# Substitutions in a minibinder against polyadenylate-specific 3'-exoribonuclease AS

The starting design was a 76-residue minibinder that laid two helices against polyadenylate-specific 3'-exoribonuclease AS from Actinomycetota. Nothing was tested at the bench; all structures and effects on binding were computed.

Target sequence: MRVWYDGEFSTTAPEIGLISFGAVAEDGREFYAVSTEFDPATAHPWVKQNVLPQLPPPGDPAWMTRFALRSALLEFLGDTPVLWAWFGAYDHVALCQLWGSMPELPRSIPRLTLDVRQLWEHLGRPALPVQSTGLHHALDDARHVRLKWEALAERAYRLGLSV

Starting design: GDDDDDEKKKKKKAFKKMIKRNQKELAKIFRKENPGISEEELREMVYKEMKKAAKNIWSYFFGDEPFDADEYLGDD

This is the structural model for those sequences.
Amino acid sequence: MRVWYDGEFSTTAPEIGLISFGAVAEDGREFYAVSTEFDPATAHPWVKQNVLPQLPPPGDPAWMTRFALRSALLEFLGDTPVLWAWFGAYDHVALCQLWGSMPELPRSIPRLTLDVRQLWEHLGRPALPVQSTGLHHALDDARHVRLKWEALAERAYRLGLSV
Amino acid sequence: GDDDDDEKKKKKKAFKKMIKRNQKELAKIFRKENPGISEEELREMVYKEMKKAAKNIWSYFFGDEPFDADEYLGDD
């Protein structure tokens, strides 16, 4: 089953700090969690301005520890999903870091995240749908990753290619 | 002002509920991952992990206000 996902990060060089994780499955299920363990002091000023204001209030059930987040995400992903992200290098590292390092990643989770941005390059950079709402919110961004993928999959089909 | 204090109290109450919910979920996870763990060991593992998490997100919600770990992580 295909899953499109996106993280938001409290970037300080050289470290990646996960703030939130959003995912949409091909069957329409959605996942959204905000880490209780990110360090606000490490957030880049741009992240403080554009990402942190979109986080939910403390009563929201999306607030999870790393252990709760990875447990819920493992259940959401199921066995051997096909993972997609947009510019997915940070997203894939953050996914692995939920378990510590790549050897600790559960066998049910693939060690490859496919990159929608790379698919876009290979298909000749066609026009893509524009995200007009929910920018820099992990779940809204994940929904939009799916929309970009769907546009590219249709173009690939017209060119006789499989995605 | 008084309205600000009321909103802060509500926010702290919601924060405490979030902490308690996550403590319960951690206990469930740690019990499953550590068969045979004593209830005392389990409580200590949960407290240790929740203290780290709560300290970081406390500053996100409440800035420089002092964090009293026992108030939010202790037994009711």

The binder's first helix ran from the target's Pro58, past Trp63 and Thr65, to Phe67 and Arg70. Its second helix covered the target's loop around Thr36 and reached Leu52 and Pro57. Each new design was made from, and compared with, the best so far, called the working design. Residues below are the binder's unless assigned to the target.

## F30Y+E49K+F61L

Phe30 and Glu49 touched the target's Phe67, with Glu49 also near its like-charged Glu37. Phe61 lay against the target's Pro57, Pro58 and Trp63.

This variant was predicted to bind less avidly than the starting design. Tyr30 kept its contact and Lys49 formed a salt bridge with the target's Glu37, but Leu61 reached only Pro58 of its three partners. Lost packing may have outweighed the charge pairing.

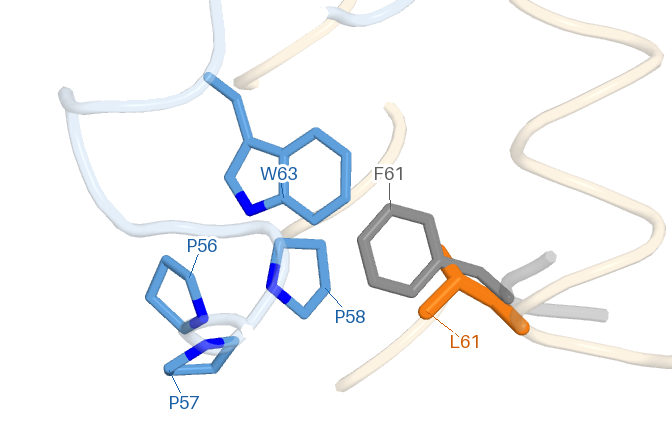
F61L beside the target's Pro57, Pro58 and Trp63, with the old side chain gray, the new one orange and target residues blue. Here and below, any dashes link polar atoms that lie close in one sampled model; some don't hold up in repeat predictions, and the text doesn't count them.

## N22V+I57L+W58F

Asn22 hydrogen-bonded to the target backbone at Trp63 and Thr65, Ile57 touched the target's Thr36, and Trp58 had no lasting contact.

The computed verdict was neutral. Val22 gave up the hydrogen bonds, Leu57 added the target's Trp63, and Phe58 stayed out of contact. New packing perhaps offset the polar losses. The starting design stayed in place.

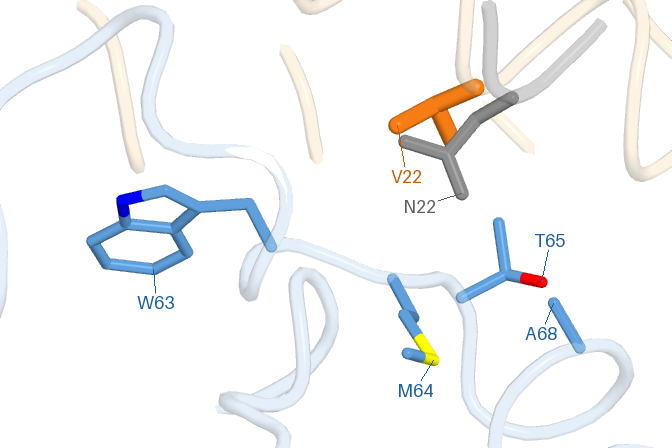
N22V with the target's Trp63, Met64 and Thr65.

## F30V

This substitution replaced the Phe30 ring, which met the target's Phe67, with a short branched group.

Carrying F30V, the binder was expected to attach less firmly. Val30 fell out of contact, and Leu26 lost the target's Thr65. Valine was probably too short to span the gap.

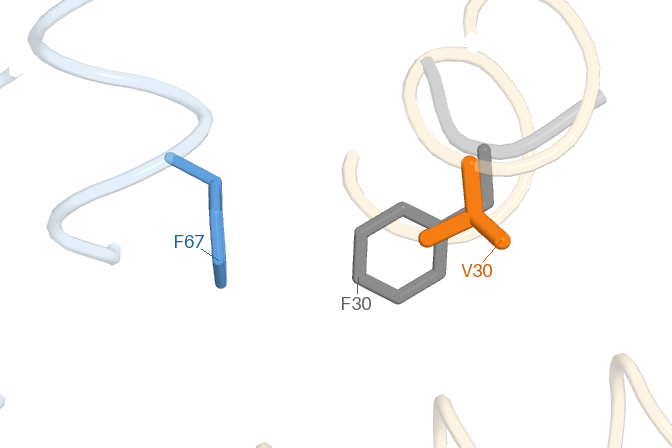
F30V and the target's Phe67.

## F30I

Isoleucine, one carbon larger than valine, replaced the same ring beside the target's Phe67.

The model's read was a probable loss in affinity. The same contacts disappeared, suggesting that the extra carbon still gave too little reach.

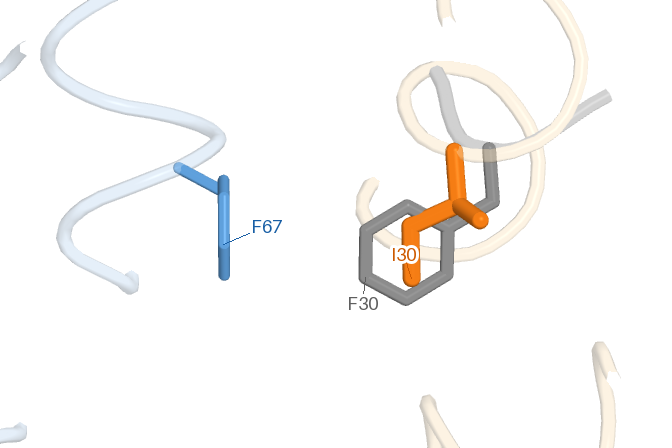
F30I and the target's Phe67.

## R21K

Arg21 rested on the target's Pro61 and hydrogen-bonded to its backbone at Asp60, Pro61 and Trp63.

The R21K variant was predicted to bind less avidly than the working design. Lys21 retained only the bond to the target's Pro61. The charge was unchanged, so the likely cause was shape: arginine's broad guanidinium group can serve several backbone carbonyls at once.

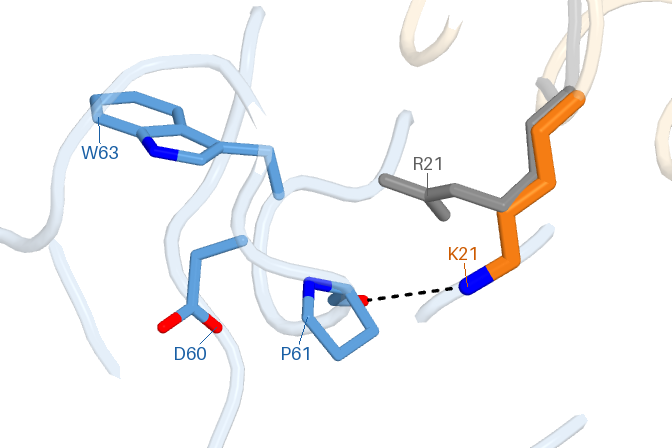
R21K with the target's Asp60, Pro61 and Trp63.

## K11M+M18L+M50D

Lys11, Met18 and Met50 lay against the target's Pro58, Trp63 and Thr65, respectively.

The predicted verdict was a loss. Met11 only grazed its partner, Leu18 added the target's Thr36, and Asp50 left the interface. Asn22 also lost its backbone hydrogen bonds. Swapping a nonpolar contact for a charge at position 50 may have contributed.

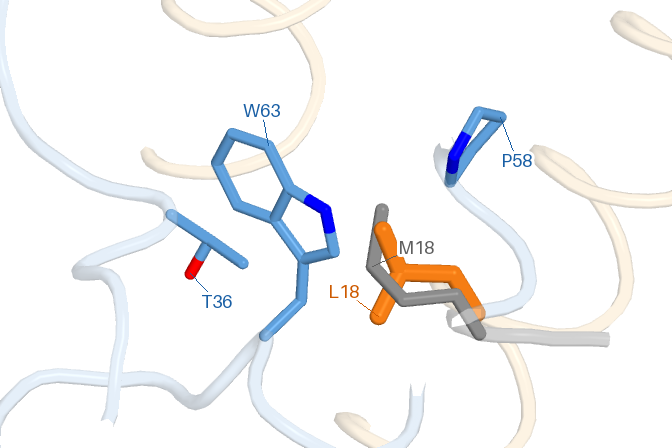
M18L with the target's Thr36, Pro58 and Trp63.

## I29V+A53E+F61S

Ile29 touched the target's Phe67 and Ala68, Ala53 its Thr36 and Glu37, and Phe61 its Pro57, Pro58 and Trp63.

With these substitutions, the binder was expected to attach far less firmly, and it could not be placed reliably. Two hydrophobic side chains had shrunk and an acid had arrived near the target's Glu37; any of these could have been responsible.

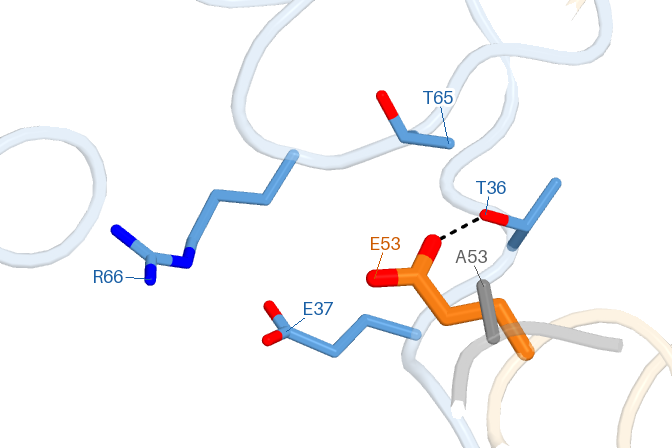
A53E with the target's Thr36 and Glu37.

## E49Q

This substitution removed the charge of Glu49, which sat near the target's Glu37 and touched its Phe67.

The prediction was probably no real difference in affinity. Gln49 kept the ring contact, so relieving the repulsion alone apparently offered little. It was not retained.

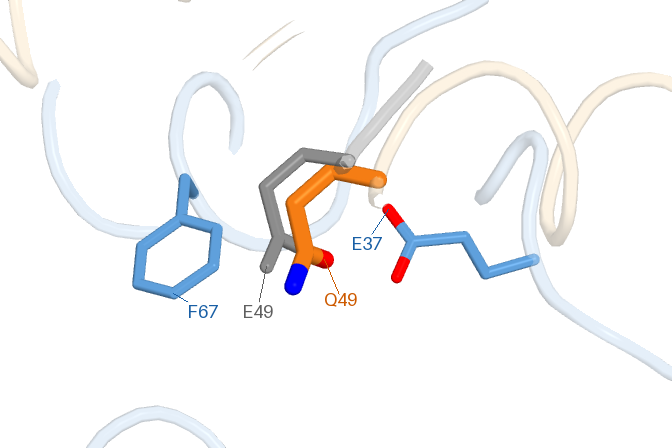
E49Q with the target's Glu37 and Phe67.

## K11M+N22V+E49Y

Lys11 touched the target's Pro58, Asn22 bonded to its backbone, and Glu49 lay by its Glu37 and Phe67.

This variant was predicted to bind more avidly and became the working design. Met11 kept the proline contact, while Val22 moved against the target's Thr36. Tyr49 hydrogen-bonded to the target's Glu37 and pressed against Glu37, Thr65 and Phe67. A ring tipped with a hydroxyl plausibly suited this mixed acidic and aromatic patch, although its contribution was not isolated.

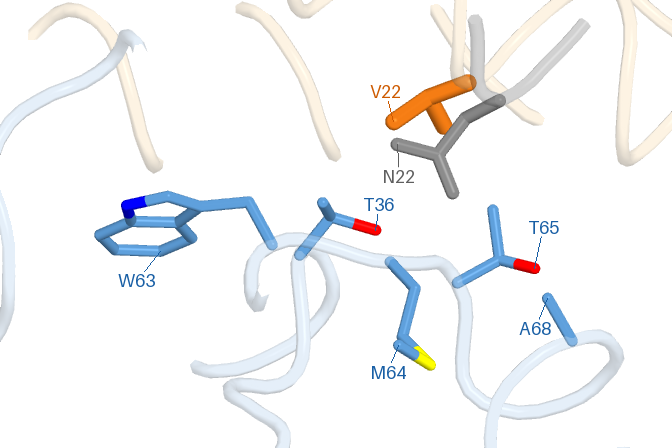
N22V with the target's Thr36, Trp63 and Thr65.

## R21W

In the new working design, Arg21 touched the target's Pro61 and bonded to its Trp63 backbone.

The computed verdict on R21W was a large loss, with no trustworthy placement of the binder. A rigid indole presumably could not reproduce arginine's reach and hydrogen bonding.

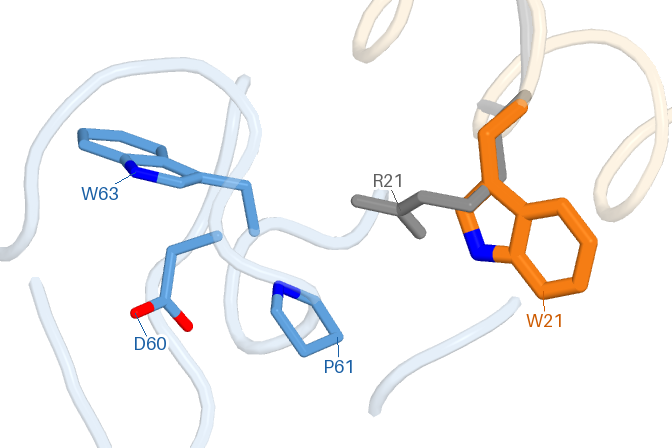
R21W with the target's Asp60, Pro61 and Trp63.

## A14Q+R21H+L26Q

Ala14 touched the target's Pro58, Arg21 held the neighboring loop, and Leu26 met the target's Thr65 and Phe67.

Carrying all three, the binder was expected to attach much less firmly. Its position became uncertain. Losing arginine fitted the earlier results, but putting polar glutamines at two nonpolar contacts could also have mattered.

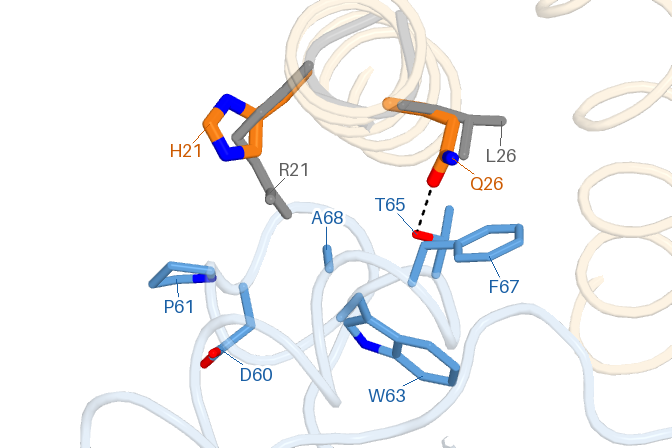
L26Q and R21H with the target's Asp60, Pro61, Trp63, Thr65 and Phe67.

## E33D+Y49F+F61W

Glu33 formed a salt bridge with the target's Arg70, Tyr49 hydrogen-bonded to its Glu37, and Phe61 covered its Pro57, Pro58 and Trp63.

The model pointed to a probable large loss in affinity. The shorter Asp33 lost the bridge and Phe49 lacked the hydrogen bond, while both new rings kept their packing partners. The polar losses offered one explanation, though Trp61 might also have fitted poorly.

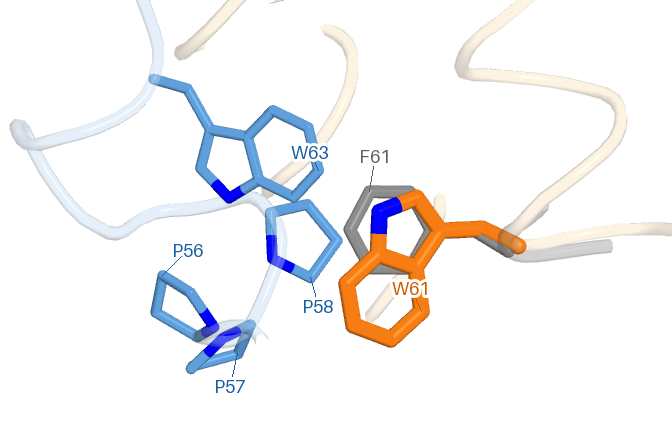
F61W with the target's Pro57, Pro58 and Trp63.

## M18F

Met18 lay against the target's Pro58 and Trp63.

The M18F variant was predicted to bind far less avidly, and no dependable complex emerged. A stiff ring may have crowded a space that flexible methionine could fill.

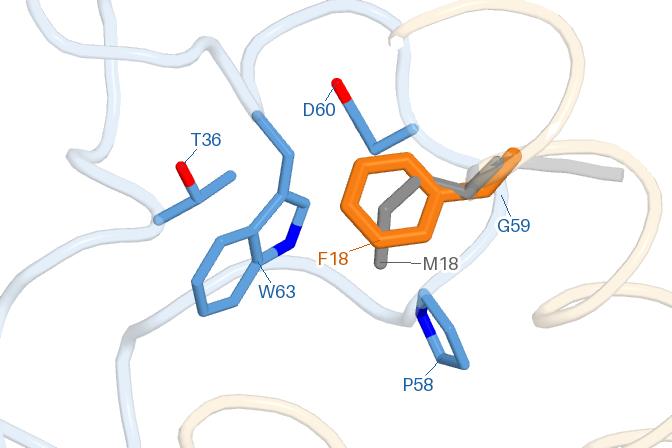
M18F with the target's Thr36, Pro58 and Trp63.

## F61P

Proline replaced Phe61, the second-helix ring against the target's Pro57, Pro58 and Trp63.

The predicted verdict was a large loss, and the binding arrangement was uncertain. Proline removed the aromatic surface and may also have distorted the helix.

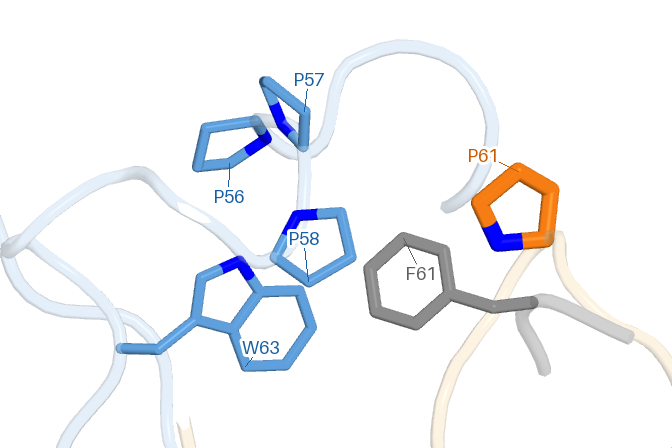
F61P with the target's Pro57, Pro58 and Trp63.

## M11L+N56Y+Y60W

Met11 touched the target's Pro58 and Asn56 its Asp39. Tyr60 met the target's Pro40, Leu52, Leu55 and Trp63, and bonded to the Leu52 backbone.

With this set, the binder was expected to attach far less firmly. Leu11 kept its contact, and Tyr56 spread over the target's Phe38, Asp39 and Pro40. Trp60 retained only the target's Pro40 and Leu52, without the hydrogen bond. Two enlarged rings a helical turn apart may have competed for room.

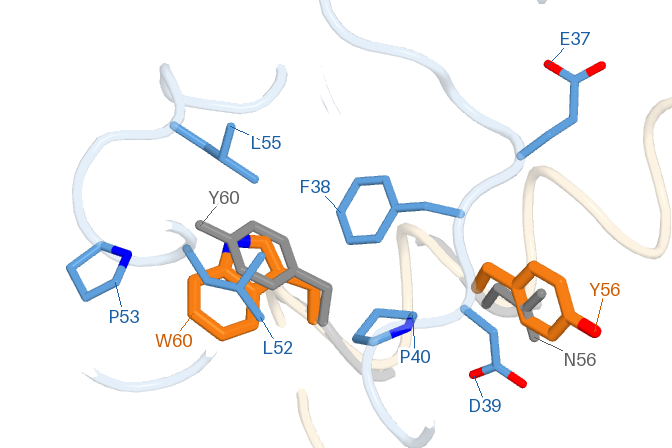
Y60W and N56Y with the target's Phe38, Asp39, Pro40, Leu52 and Leu55.

## A14H+V22F+F30L

Ala14, Val22 and Phe30 touched the target's Pro58, Thr36 and Phe67, respectively.

The model's read was probably a large drop in affinity. All three positions kept their partners, and Phe22 added the target's Trp63, Met64 and Thr65. Nearby, Leu26, Asn56 and Ile57 each lost a contact as others formed. The contacts did not readily explain so large a decline.

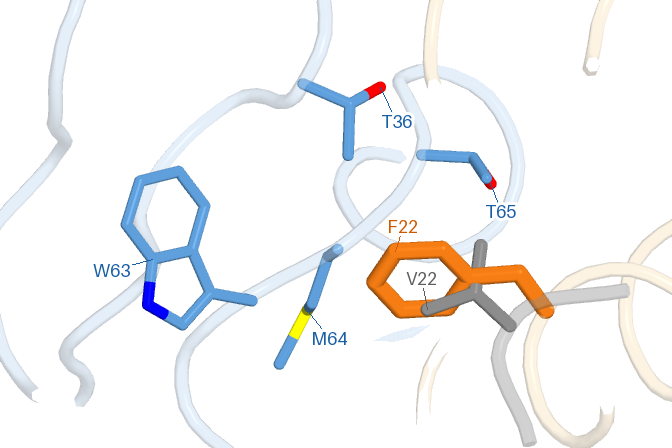
V22F with the target's Thr36, Trp63, Met64 and Thr65.

## F30W

Tryptophan replaced Phe30 opposite the target's Phe67.

The F30W variant was predicted to bind more avidly and became the working design. Its partner was unchanged, so the broader indole probably covered that ring more fully. This agreed with the predicted losses for the smaller valine and isoleucine.

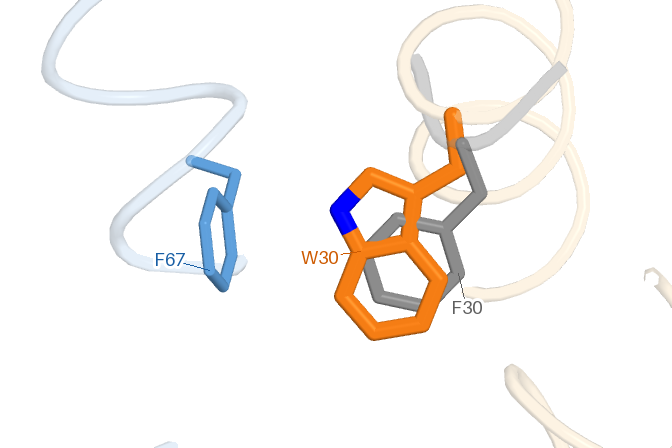
F30W and the target's Phe67.

## A53P+N56R+Y60W

Ala53 touched the target's Thr36 and Asn56 its Asp39, while Tyr60 lay among its Pro40, Leu52, Leu55 and Trp63.

The computed verdict was a gain, and all three were carried forward. Pro53 kept its contact, Arg56 formed a salt bridge with the target's Asp39, and Trp60 again touched only its Pro40 and Leu52. The bridge was a plausible source of the gain. Y60W had now accompanied both a predicted loss and a gain, leaving its own effect unresolved.

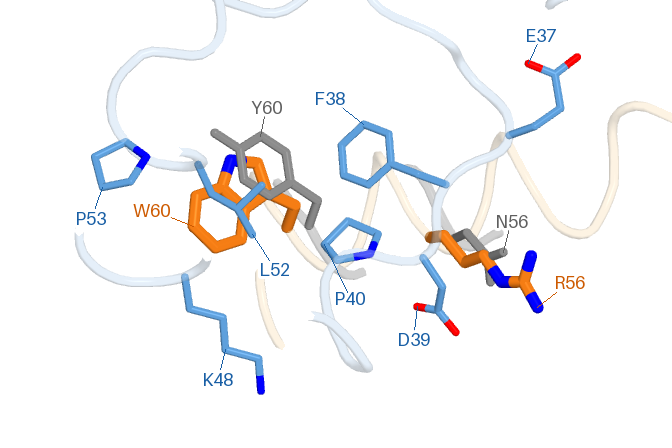
Y60W and N56R with the target's Asp39, Pro40 and Leu52.

## M11S+I29Y+M50Y

Met11 touched the target's Pro58 and Ile29 its Phe67 and Ala68, while Met50 only brushed its Thr36 and Thr65.

Carrying these substitutions, the binder was expected to attach less firmly. Tyr50 bonded to the target's Thr36 backbone, but Ser11 scarcely reached Pro58 and Tyr29 lost Ala68. Phe15, Arg21 and Tyr49 also lost packing, which may have outweighed the new contacts. The working design was kept.

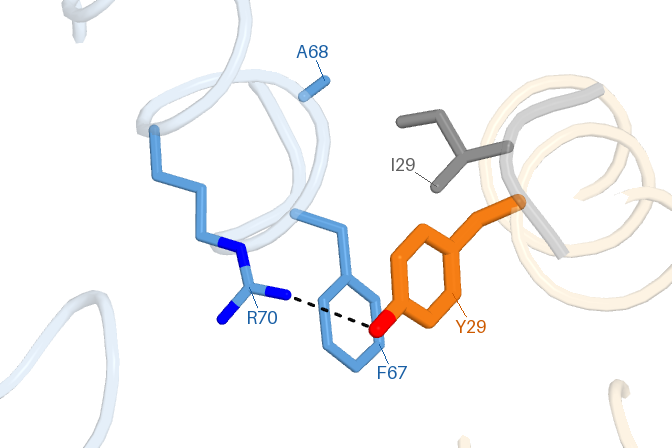
I29Y with the target's Phe67 and Ala68.

## What this target wants from a binder

The best design overall carried K11M+N22V+F30W+E49Y+A53P+N56R+Y60W. It had a confidently modelled interface and was predicted to bind far better than the starting design.

Final design: GDDDDDEKKKMKKAFKKMIKRVQKELAKIWRKENPGISEEELREMVYKYMKKPAKRIWSWFFGDEPFDADEYLGDD

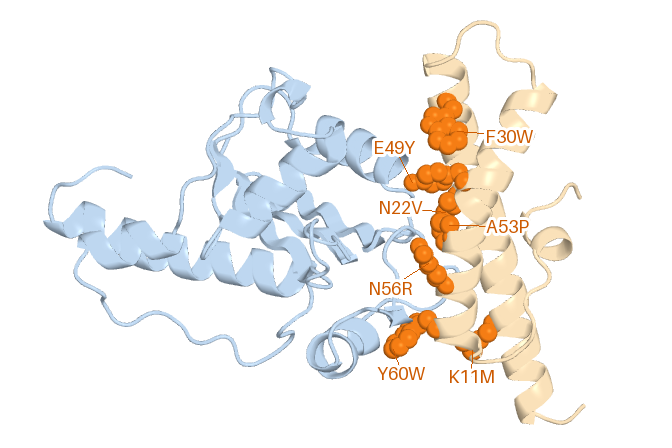
The final complex, with the target pale blue, the binder pale orange and side chains that differ from the start as orange spheres.

The clearest preferences came from single substitutions. The predictions favored tryptophan at binder position 30 against the target's Phe67, arginine at 21 along the target backbone from Asp60 to Trp63, and keeping Met18 and Phe61 against the target's Pro57, Pro58 and Trp63 patch. Leu26 and Ile29 added nonpolar cover around the target's Phe67, and Ile57 met its Thr36 and Trp63.

Along the target's acidic loop, the predictions favored designs with Tyr49 hydrogen-bonding to Glu37 and Arg56 pairing with Asp39. These binder residues arrived in groups, as did Met11, Val22, Pro53 and Trp60, so their individual value remained uncertain.

The predictions disfavored short branched side chains at binder position 30, lysine or tryptophan at 21, phenylalanine at 18 and proline at 61. Merely neutralizing position 49 brought no predicted benefit, and a new salt bridge or added bulk did not ensure one.